# A minibinder against the helical face of a DinB-like domain

A tyrosine sat in the middle of the site, on a helix that also carried acidic side chains on one side of it and an asparagine and an arginine on the other. The target was a DinB-like domain-containing protein from Bacillales, possibly one domain of a longer chain, and the binder was a 92-residue minibinder. All structures here were computed models, and every binding outcome was a prediction from them, not a measurement.

Target sequence: MENAAERLKHLLHAVPEQFGRMSEAEVSERPMPDKWSPKEALGHLCDSAVNNLPRFIKIQYEKQPYVLVPYDQDQWVALQDYQNTPAEEILNLWSGLNNWILKAIEKIPAEKLSFPCVTVHQETKSLQWLIDDYVEHMEYHLNRQILKNNV

Starting design: GREKVIRDLREVLRLLEAMLKENPGDDDTAGHRKQAKDMLENGITLEKMRMLRISVRFAVKDSKPPHPGSIEVLKILTPALAAMQAEAARNS

This is the structural model for those sequences.
């Protein structure tokens, strides 16, 4: 089984290929009025990147345990208006953010991967868990809401 | 070992089928059932188990409220996947 950095590297290659083959009409279609379109789901992954990159950096130097602050994903997607944004722009943003995150997580010294964080459910988890959770969350949305083929 | 993973996955399948009897229109549960059945019929792999656990975990996270059956499925899958990962590490 590949580690999180290796899985993220694979996704950075596979997602532009698969998402780029989808038409603007395809990625703009909400399967139900109250469900995100593929564009909105990819935008949510951009929001996830923006909210998690600071966590990966700050946990390395802030007072332990690092307390995770949640954000409102529905409000973020609505206010960003990804539905009315060209698909290529969202893909470029996703790629840029995640290339940066890949660099950041690859630079984390192994001894810091055990650093503690406290989740919104008041559970203590490690930085390694947080990185794994970030990539698994991405895989979930990519496979369920965004792409036609599993990645 | 392998026999326990098969028993765990059969219990997961039983739970998912019970949930579908309650709500036949539950597309998430239908998808999870398909994944569990595929593994029992076509072979259990670490990657397939990982993907099923991911799907159930985030379906639970996004539910308001999560179905108790999904929580139970996740409780079975998590240690089953961990045991498979430990076995793979010992054999590498």
């Amino acid at each position: 089984m590949e580690n999180a950095a290796e899985r993220l590297k694979h996704l950075l290659h596979a997602v532009p290929e698969q998402f780029g083959r989808m038409s603007e009409a395809e990625v703009s279609e909400r399967p139900m009025p109250d469900k995100w379109s593929p564009k909105e789901a990819l935008g949510h992954l951009c929001d996830s990147a923006v909210n998690n990159l600071p966590r990966f950096i700050k946990i390395q130097y802030e007072k332990q345990p690092y307390v995770l602050v949640p954000y409102d994903q529905d409000q973020w997607v609505a206010l960003q208006d990804y539905q009315n944004t060209p698909a290529e722009e969202i893909l470029n943003l996703w790629s840029g953010l995640n290339n940066w995150i890949l660099k950041a997580i690859e630079k984390i010294p192994a001894e810091k991967l055990s650093f503690p964080c406290v989740t919104v459910h008041q559970e203590t988890k490690s930085l390694q868990w947080l990185i794994d959770d970030y990539v698994e969350h991405m895989e979930y949305h990519l496979n369920r809401q965004i792409l036609k083929n599993n990645v | 070992g392998r026999e326990k993973v098969i028993r765990d996955l059969r219990e997961v399948l039983r739970l998912l089928e019970a949930m579908l009897k309650e709500n036949p229109g539950d597309d998430d549960t239908a998808g999870h059932r398909k994944q569990a059945k595929d593994m029992l019929e076509n072979g259990i792999t670490l990657e397939k188990m990982r993907m099923l656990r991911i799907s159930v975990r985030f379906a639970v996270k996004d539910s308001k409220p999560p179905h108790p059956g999904s929580i139970e499925v996740l409780k079975i899958l998590t240690p089953a996947l961990a045991a498979m990962q430990a076995e793979a590490a010992r054999n590498s």

The starting design met the target mainly through helix 3. Binder Ile54 and Phe58 lay against the central tyrosine, target Tyr140, with binder Arg50 and Arg57 forming salt bridges nearby. From helix 2, binder Asp28 reached target Arg144. Each variant was built on the best design so far, called the working design, and compared with it.

## Helix 3 and the surface around target Tyr140

S55R was assessed, and the binder was predicted to underperform the working design. Binder Ser55, on helix 3, had only grazed target Tyr140. The arginine made a hydrogen bond to the backbone of target Asn143, but binder Leu46 and Arg50 both lost their packing against target Met1. The long, charged side chain may have gained its hydrogen bond at the expense of the fit elsewhere. The swap was dropped.

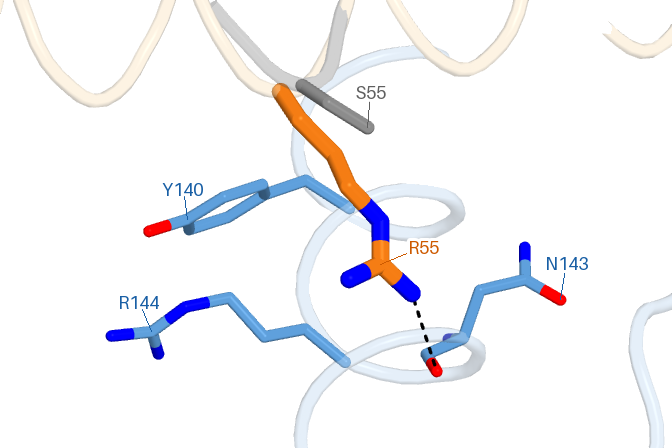
S55R near target Tyr140, Asn143 and Arg144, with the old side chain in gray, the new one in orange and the target's residues in blue. The close-ups each come from a single predicted structure, whose polar contacts are dashed; a bond that most other predictions lack is treated as absent in the text.

A quick pass on D28R with F58L suggested a large loss of predicted binding. Binder Asp28 had rested against target Arg144 in a salt bridge, while binder Phe58 had covered target Glu136, His137 and Tyr140. The variant could not be placed reliably on the target. One swap replaced an attraction with a likely repulsion and the other removed an aromatic ring, so either could have been responsible. Neither was kept.

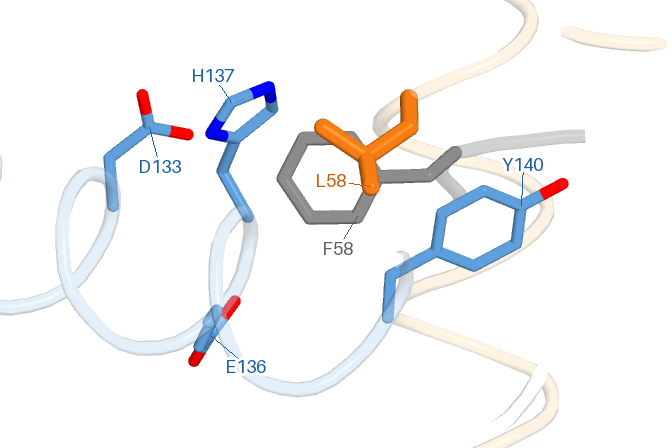
F58L beside target Asp133, Glu136, His137 and Tyr140.

As a variant of the working design, F58Y with D62M was predicted to be a far weaker binder, and no dependable complex emerged. Tyrosine preserved the ring at binder position 58 but added a hydroxyl, which may have lacked room or a partner. Binder Asp62, further along helix 3, had been in only marginal contact with target Tyr140 before becoming a longer, nonpolar methionine. Because the swaps came together, the loss could not be assigned to the hydroxyl. Both were set aside.

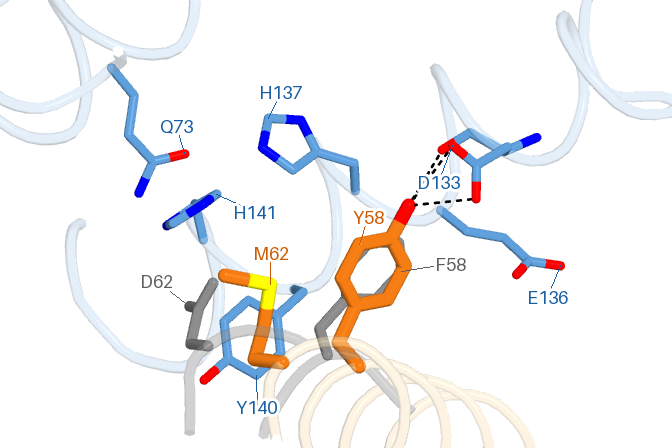
F58Y and D62M with target Gln73, Asp133, Glu136, His137, Tyr140 and His141.

Predicted affinity following F58Q alone fell steeply relative to the working design. The contacts of binder Phe58 with target Glu136, His137 and Tyr140 gave way to an uncertain binding mode. A flexible, polar glutamine probably could not replace a broad, flat ring lying among those side chains. This variant showed that a change at position 58 was enough by itself to unsettle the modelled interface.

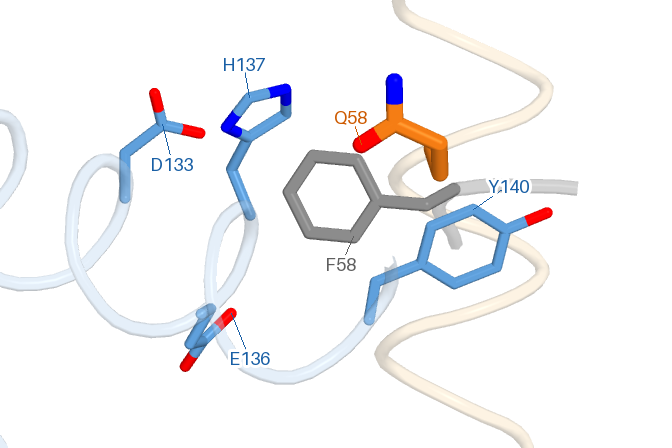
F58Q alongside target Asp133, Glu136, His137 and Tyr140.

F58I was worth a look because it severely impaired predicted binding. Isoleucine kept the position nonpolar, yet the model again found no convincing way to seat the binder. Hydrophobicity alone therefore seemed insufficient. Being shorter and branched near the backbone, isoleucine presumably could not span the patch from target Glu136 to Tyr140 as the ring had. Binder Phe58 stayed.

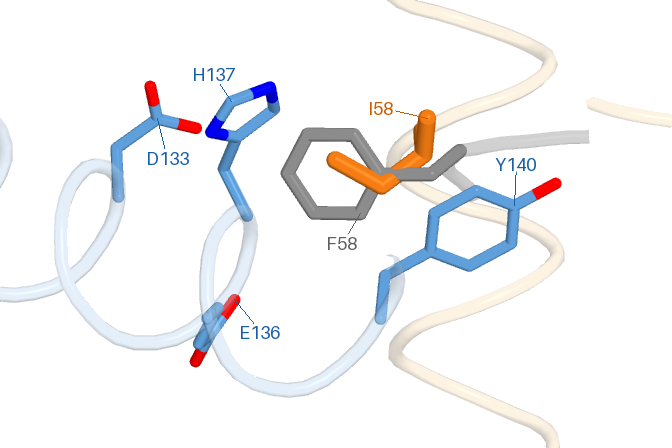
F58I next to target Asp133, Glu136, His137 and Tyr140.

## The side facing target Glu136 and Glu139

When R50D was assessed, the modelled binder fell far short of the working design. Binder Arg50, on helix 3, had formed a salt bridge with target Glu139 and leaned on target Met1 and Arg7, despite sharing a positive charge with Arg7. With aspartate, the binder's position became unreliable. Any relief of the repulsion from Arg7 was apparently outweighed by losing the long side chain and putting a negative charge near Glu139. The arginine was retained.

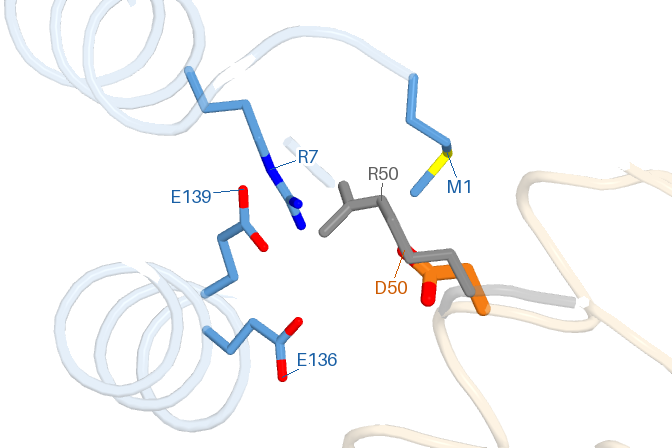
R50D among target Met1, Arg7, Glu136 and Glu139.

A quick pass on I54R indicated that it badly hurt predicted binding. Binder Ile54, one helical turn from Phe58, had nestled against target Glu136 and Tyr140, and the variant yielded no trustworthy complex. The nearby glutamates might have seemed good partners for arginine, but the position probably needed compact nonpolar packing more than another charge. The starting design remained the working design.

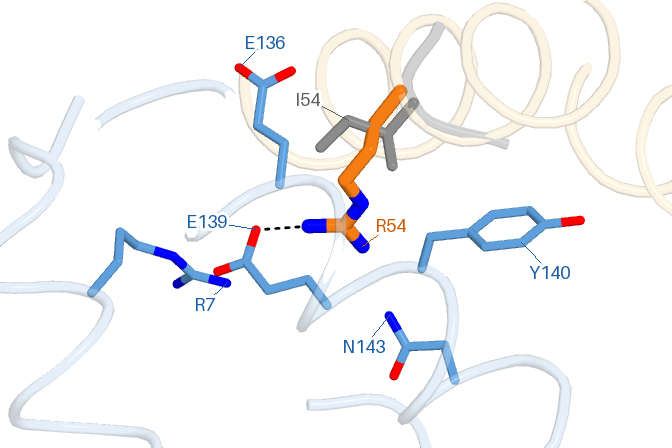
I54R with target Arg7, Glu136, Glu139, Tyr140 and Asn143.

## Helices 2 and 3 along target Glu139 to Arg144

As a variant of the working design, H32V with S55F was predicted to be a stronger binder. On helix 2, binder His32 had just brushed target Arg144, and the valine made no lasting contact. On helix 3, binder Phe55 packed against target Tyr140 and Asn143, a surface the small serine had left mostly uncovered. The ring was the more visible explanation, although neither swap was tried alone and the gain belonged to the pair. Both entered the working design.

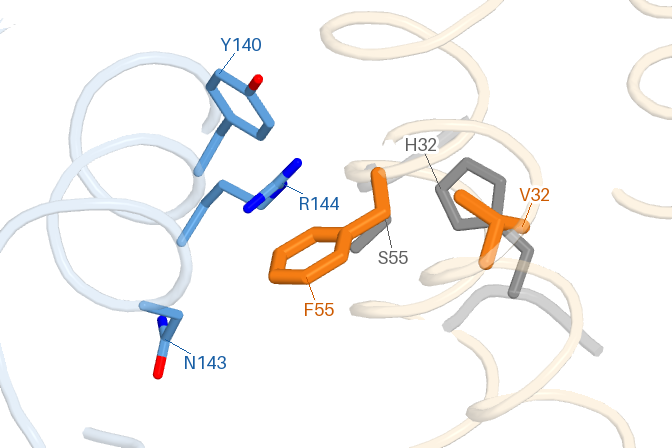
S55F and H32V near target Tyr140, Asn143 and Arg144.

With the new working design as reference, computed affinity following R50A with R57Q dropped sharply. Binder Arg50 had still touched target Met1 and paired with Glu139, while binder Arg57 had bridged to target Asp133 and Glu136. Without them, the model gave no credible arrangement of the complex. Neutral side chains probably left this acidic stretch without the countercharges it needed, though the share of each swap was unknown. Both arginines stayed.

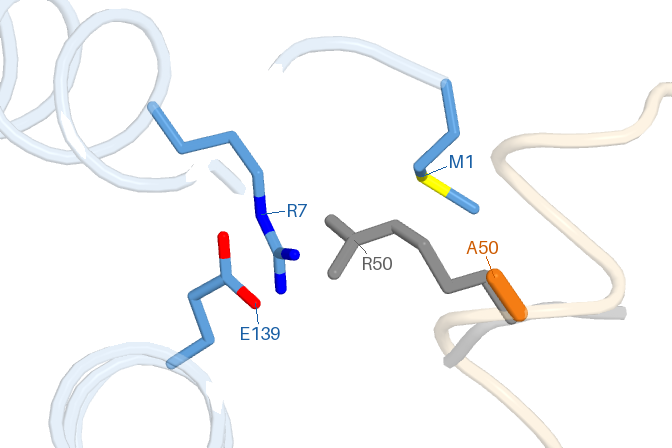
R50A beside target Met1, Arg7 and Glu139.

G31V merited a look because it improved predicted binding. Binder Gly31, on helix 2, had made no persistent contact, and the valine only lightly touched target Arg144. So small a contact did not fully explain the gain. The valine may have begun to fill a gap beside the arginine, or replacing a flexible glycine may have steadied the helix that carried binder Asp28. The swap was carried forward.

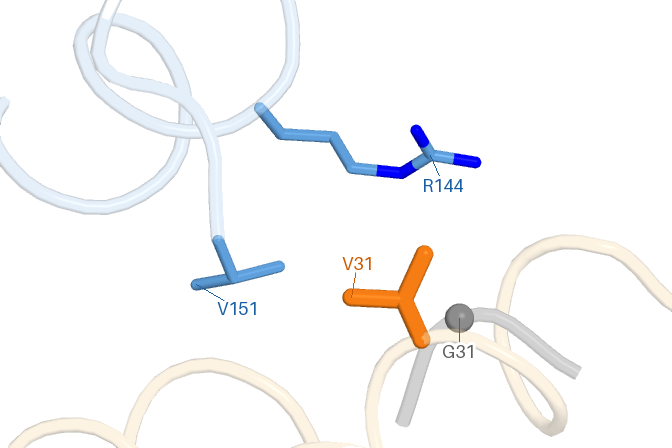
G31V with target Arg144 and Val151.

## Helix 1 and the loop before helix 3

E17D was assessed and was predicted to perform about like the working design. Binder position 17, on helix 1, had no sustained contact with the target as either glutamate or aspartate. Shortening a distant side chain while keeping its charge presumably changed little at the interface. The working design kept Glu17.

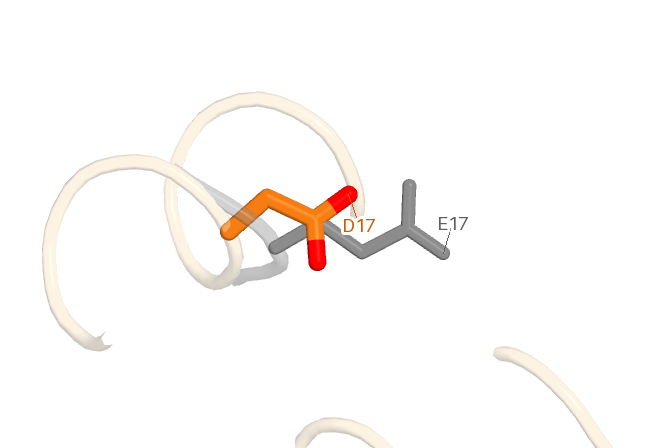
E17D, with no target residue close enough to be drawn.

On a quick pass, I44V seemed neutral for predicted binding. Binder Ile44 sat in a loop and did not engage the target, and neither did the valine. The swap removed one carbon from a branched nonpolar side chain, which the fold apparently tolerated. It was not adopted.

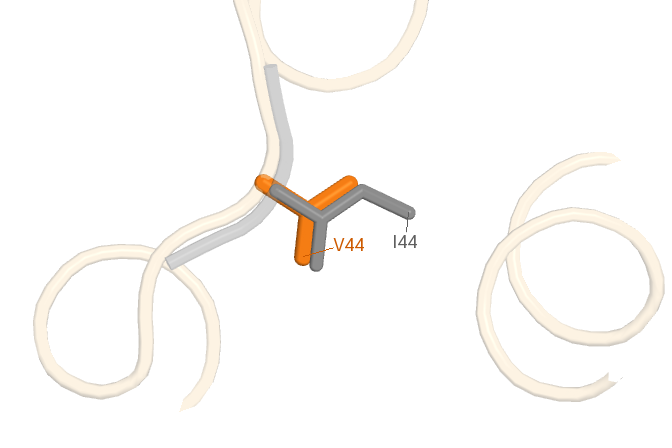
I44V, with no target residue near enough to appear.

## Helix 3 over target Tyr140 and Asn143

As a variant of the working design, A59Q was a stronger binder in the predictions. Binder Ala59, on helix 3, had made no regular contact with the target, whereas the glutamine reached target Tyr140 and packed against it. Length seemed to be the useful property, extending the cover over the tyrosine with a helix-friendly side chain whose polar tip could tolerate solvent. Gln59 joined the working design.

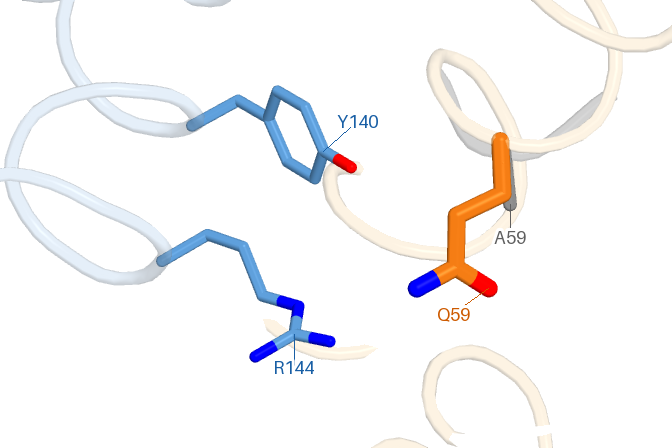
A59Q near target Tyr140 and Arg144.

Expected affinity following F55N decreased greatly against the working design. By then, binder Phe55 lay across target Tyr140, Asn143 and Arg144. Asparagine formed a hydrogen bond with Asn143 and still touched Arg144, but it lost the contact with Tyr140. As with the earlier arginine here, a hydrogen bond to Asn143 came with poorer predicted binding, which suggested that broad packing mattered more. This single swap supported the value of Phe55, and the ring was kept.

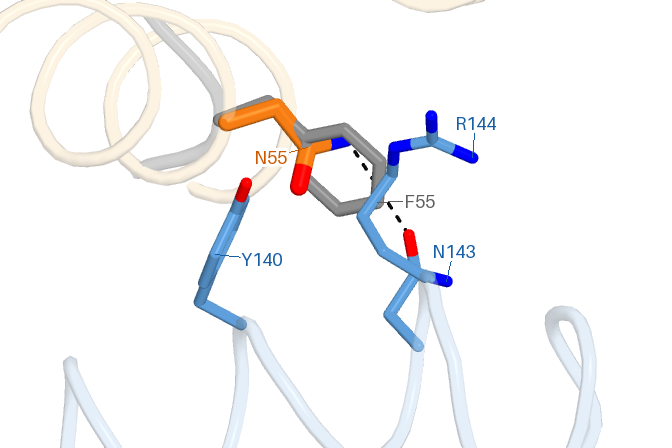
F55N against target Tyr140, Asn143 and Arg144.

I54H with F58S was worth a look for how heavily it impaired computed binding. Binder Ile54 and Phe58 had together covered target Glu136, His137 and Tyr140, and the variant had no well-defined placement. Histidine brought polarity to a nonpolar position, and serine removed almost all of the neighbouring side chain. The loss agreed with the earlier single swaps at both positions, but could not be divided between these two. Neither was carried forward.

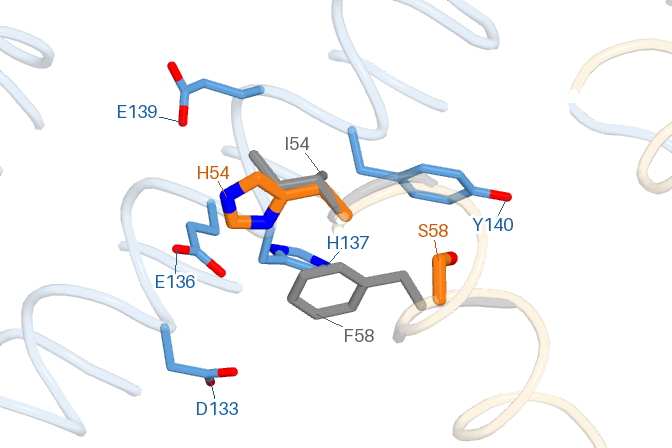
F58S and I54H, laid onto the earlier design's pose, with target Asp133, Glu136, His137, Glu139 and Tyr140.

## The whole interface

The best design overall carried G31V, H32V, S55F and A59Q. It was predicted to bind far better than the starting design, and its interface was modelled with confidence.

Final design: GREKVIRDLREVLRLLEAMLKENPGDDDTAVVRKQAKDMLENGITLEKMRMLRIFVRFQVKDSKPPHPGSIEVLKILTPALAAMQAEAARNS

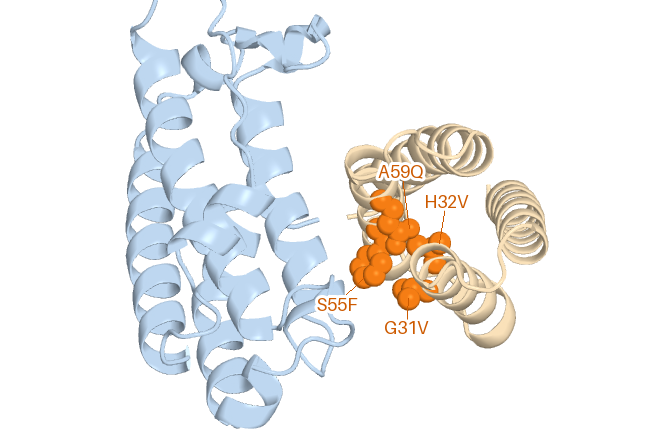
The whole final complex, with the target in pale blue, the binder in pale orange and the side chains that differ from the start as orange spheres.

The predictions favored a binder that surrounded target Tyr140 with close packing from helix 3. That meant a compact nonpolar residue at binder position 54, phenylalanines at 55 and 58, and a side chain at 59 long enough to reach the tyrosine, as glutamine was. Binder Leu46 on target Met1 and binder Met51 on target Asn143 extended this surface, though neither was varied.

Around that core, the models favored complementary charges, with binder Arg50 facing target Glu139 and binder Arg57 facing target Asp133 and Glu136. In the final complex, binder Lys61 also paired with Asp133, while target Arg144 had a salt bridge from binder Asp28 and packing from binder Val31. Arg57 and Asp28 were changed only alongside other swaps, so their individual weight remained uncertain. Binder Glu47 sat near the like-charged target Glu139, an untested mismatch.

Conservative swaps away from the site made little predicted difference. The changes to avoid, according to the predictions, were replacing the ring at binder position 58 with an aliphatic or polar side chain, putting arginine at 54, stripping positive charge from the face opposite the target's acidic residues, and trading aromatic packing at 55 for a hydrogen bond.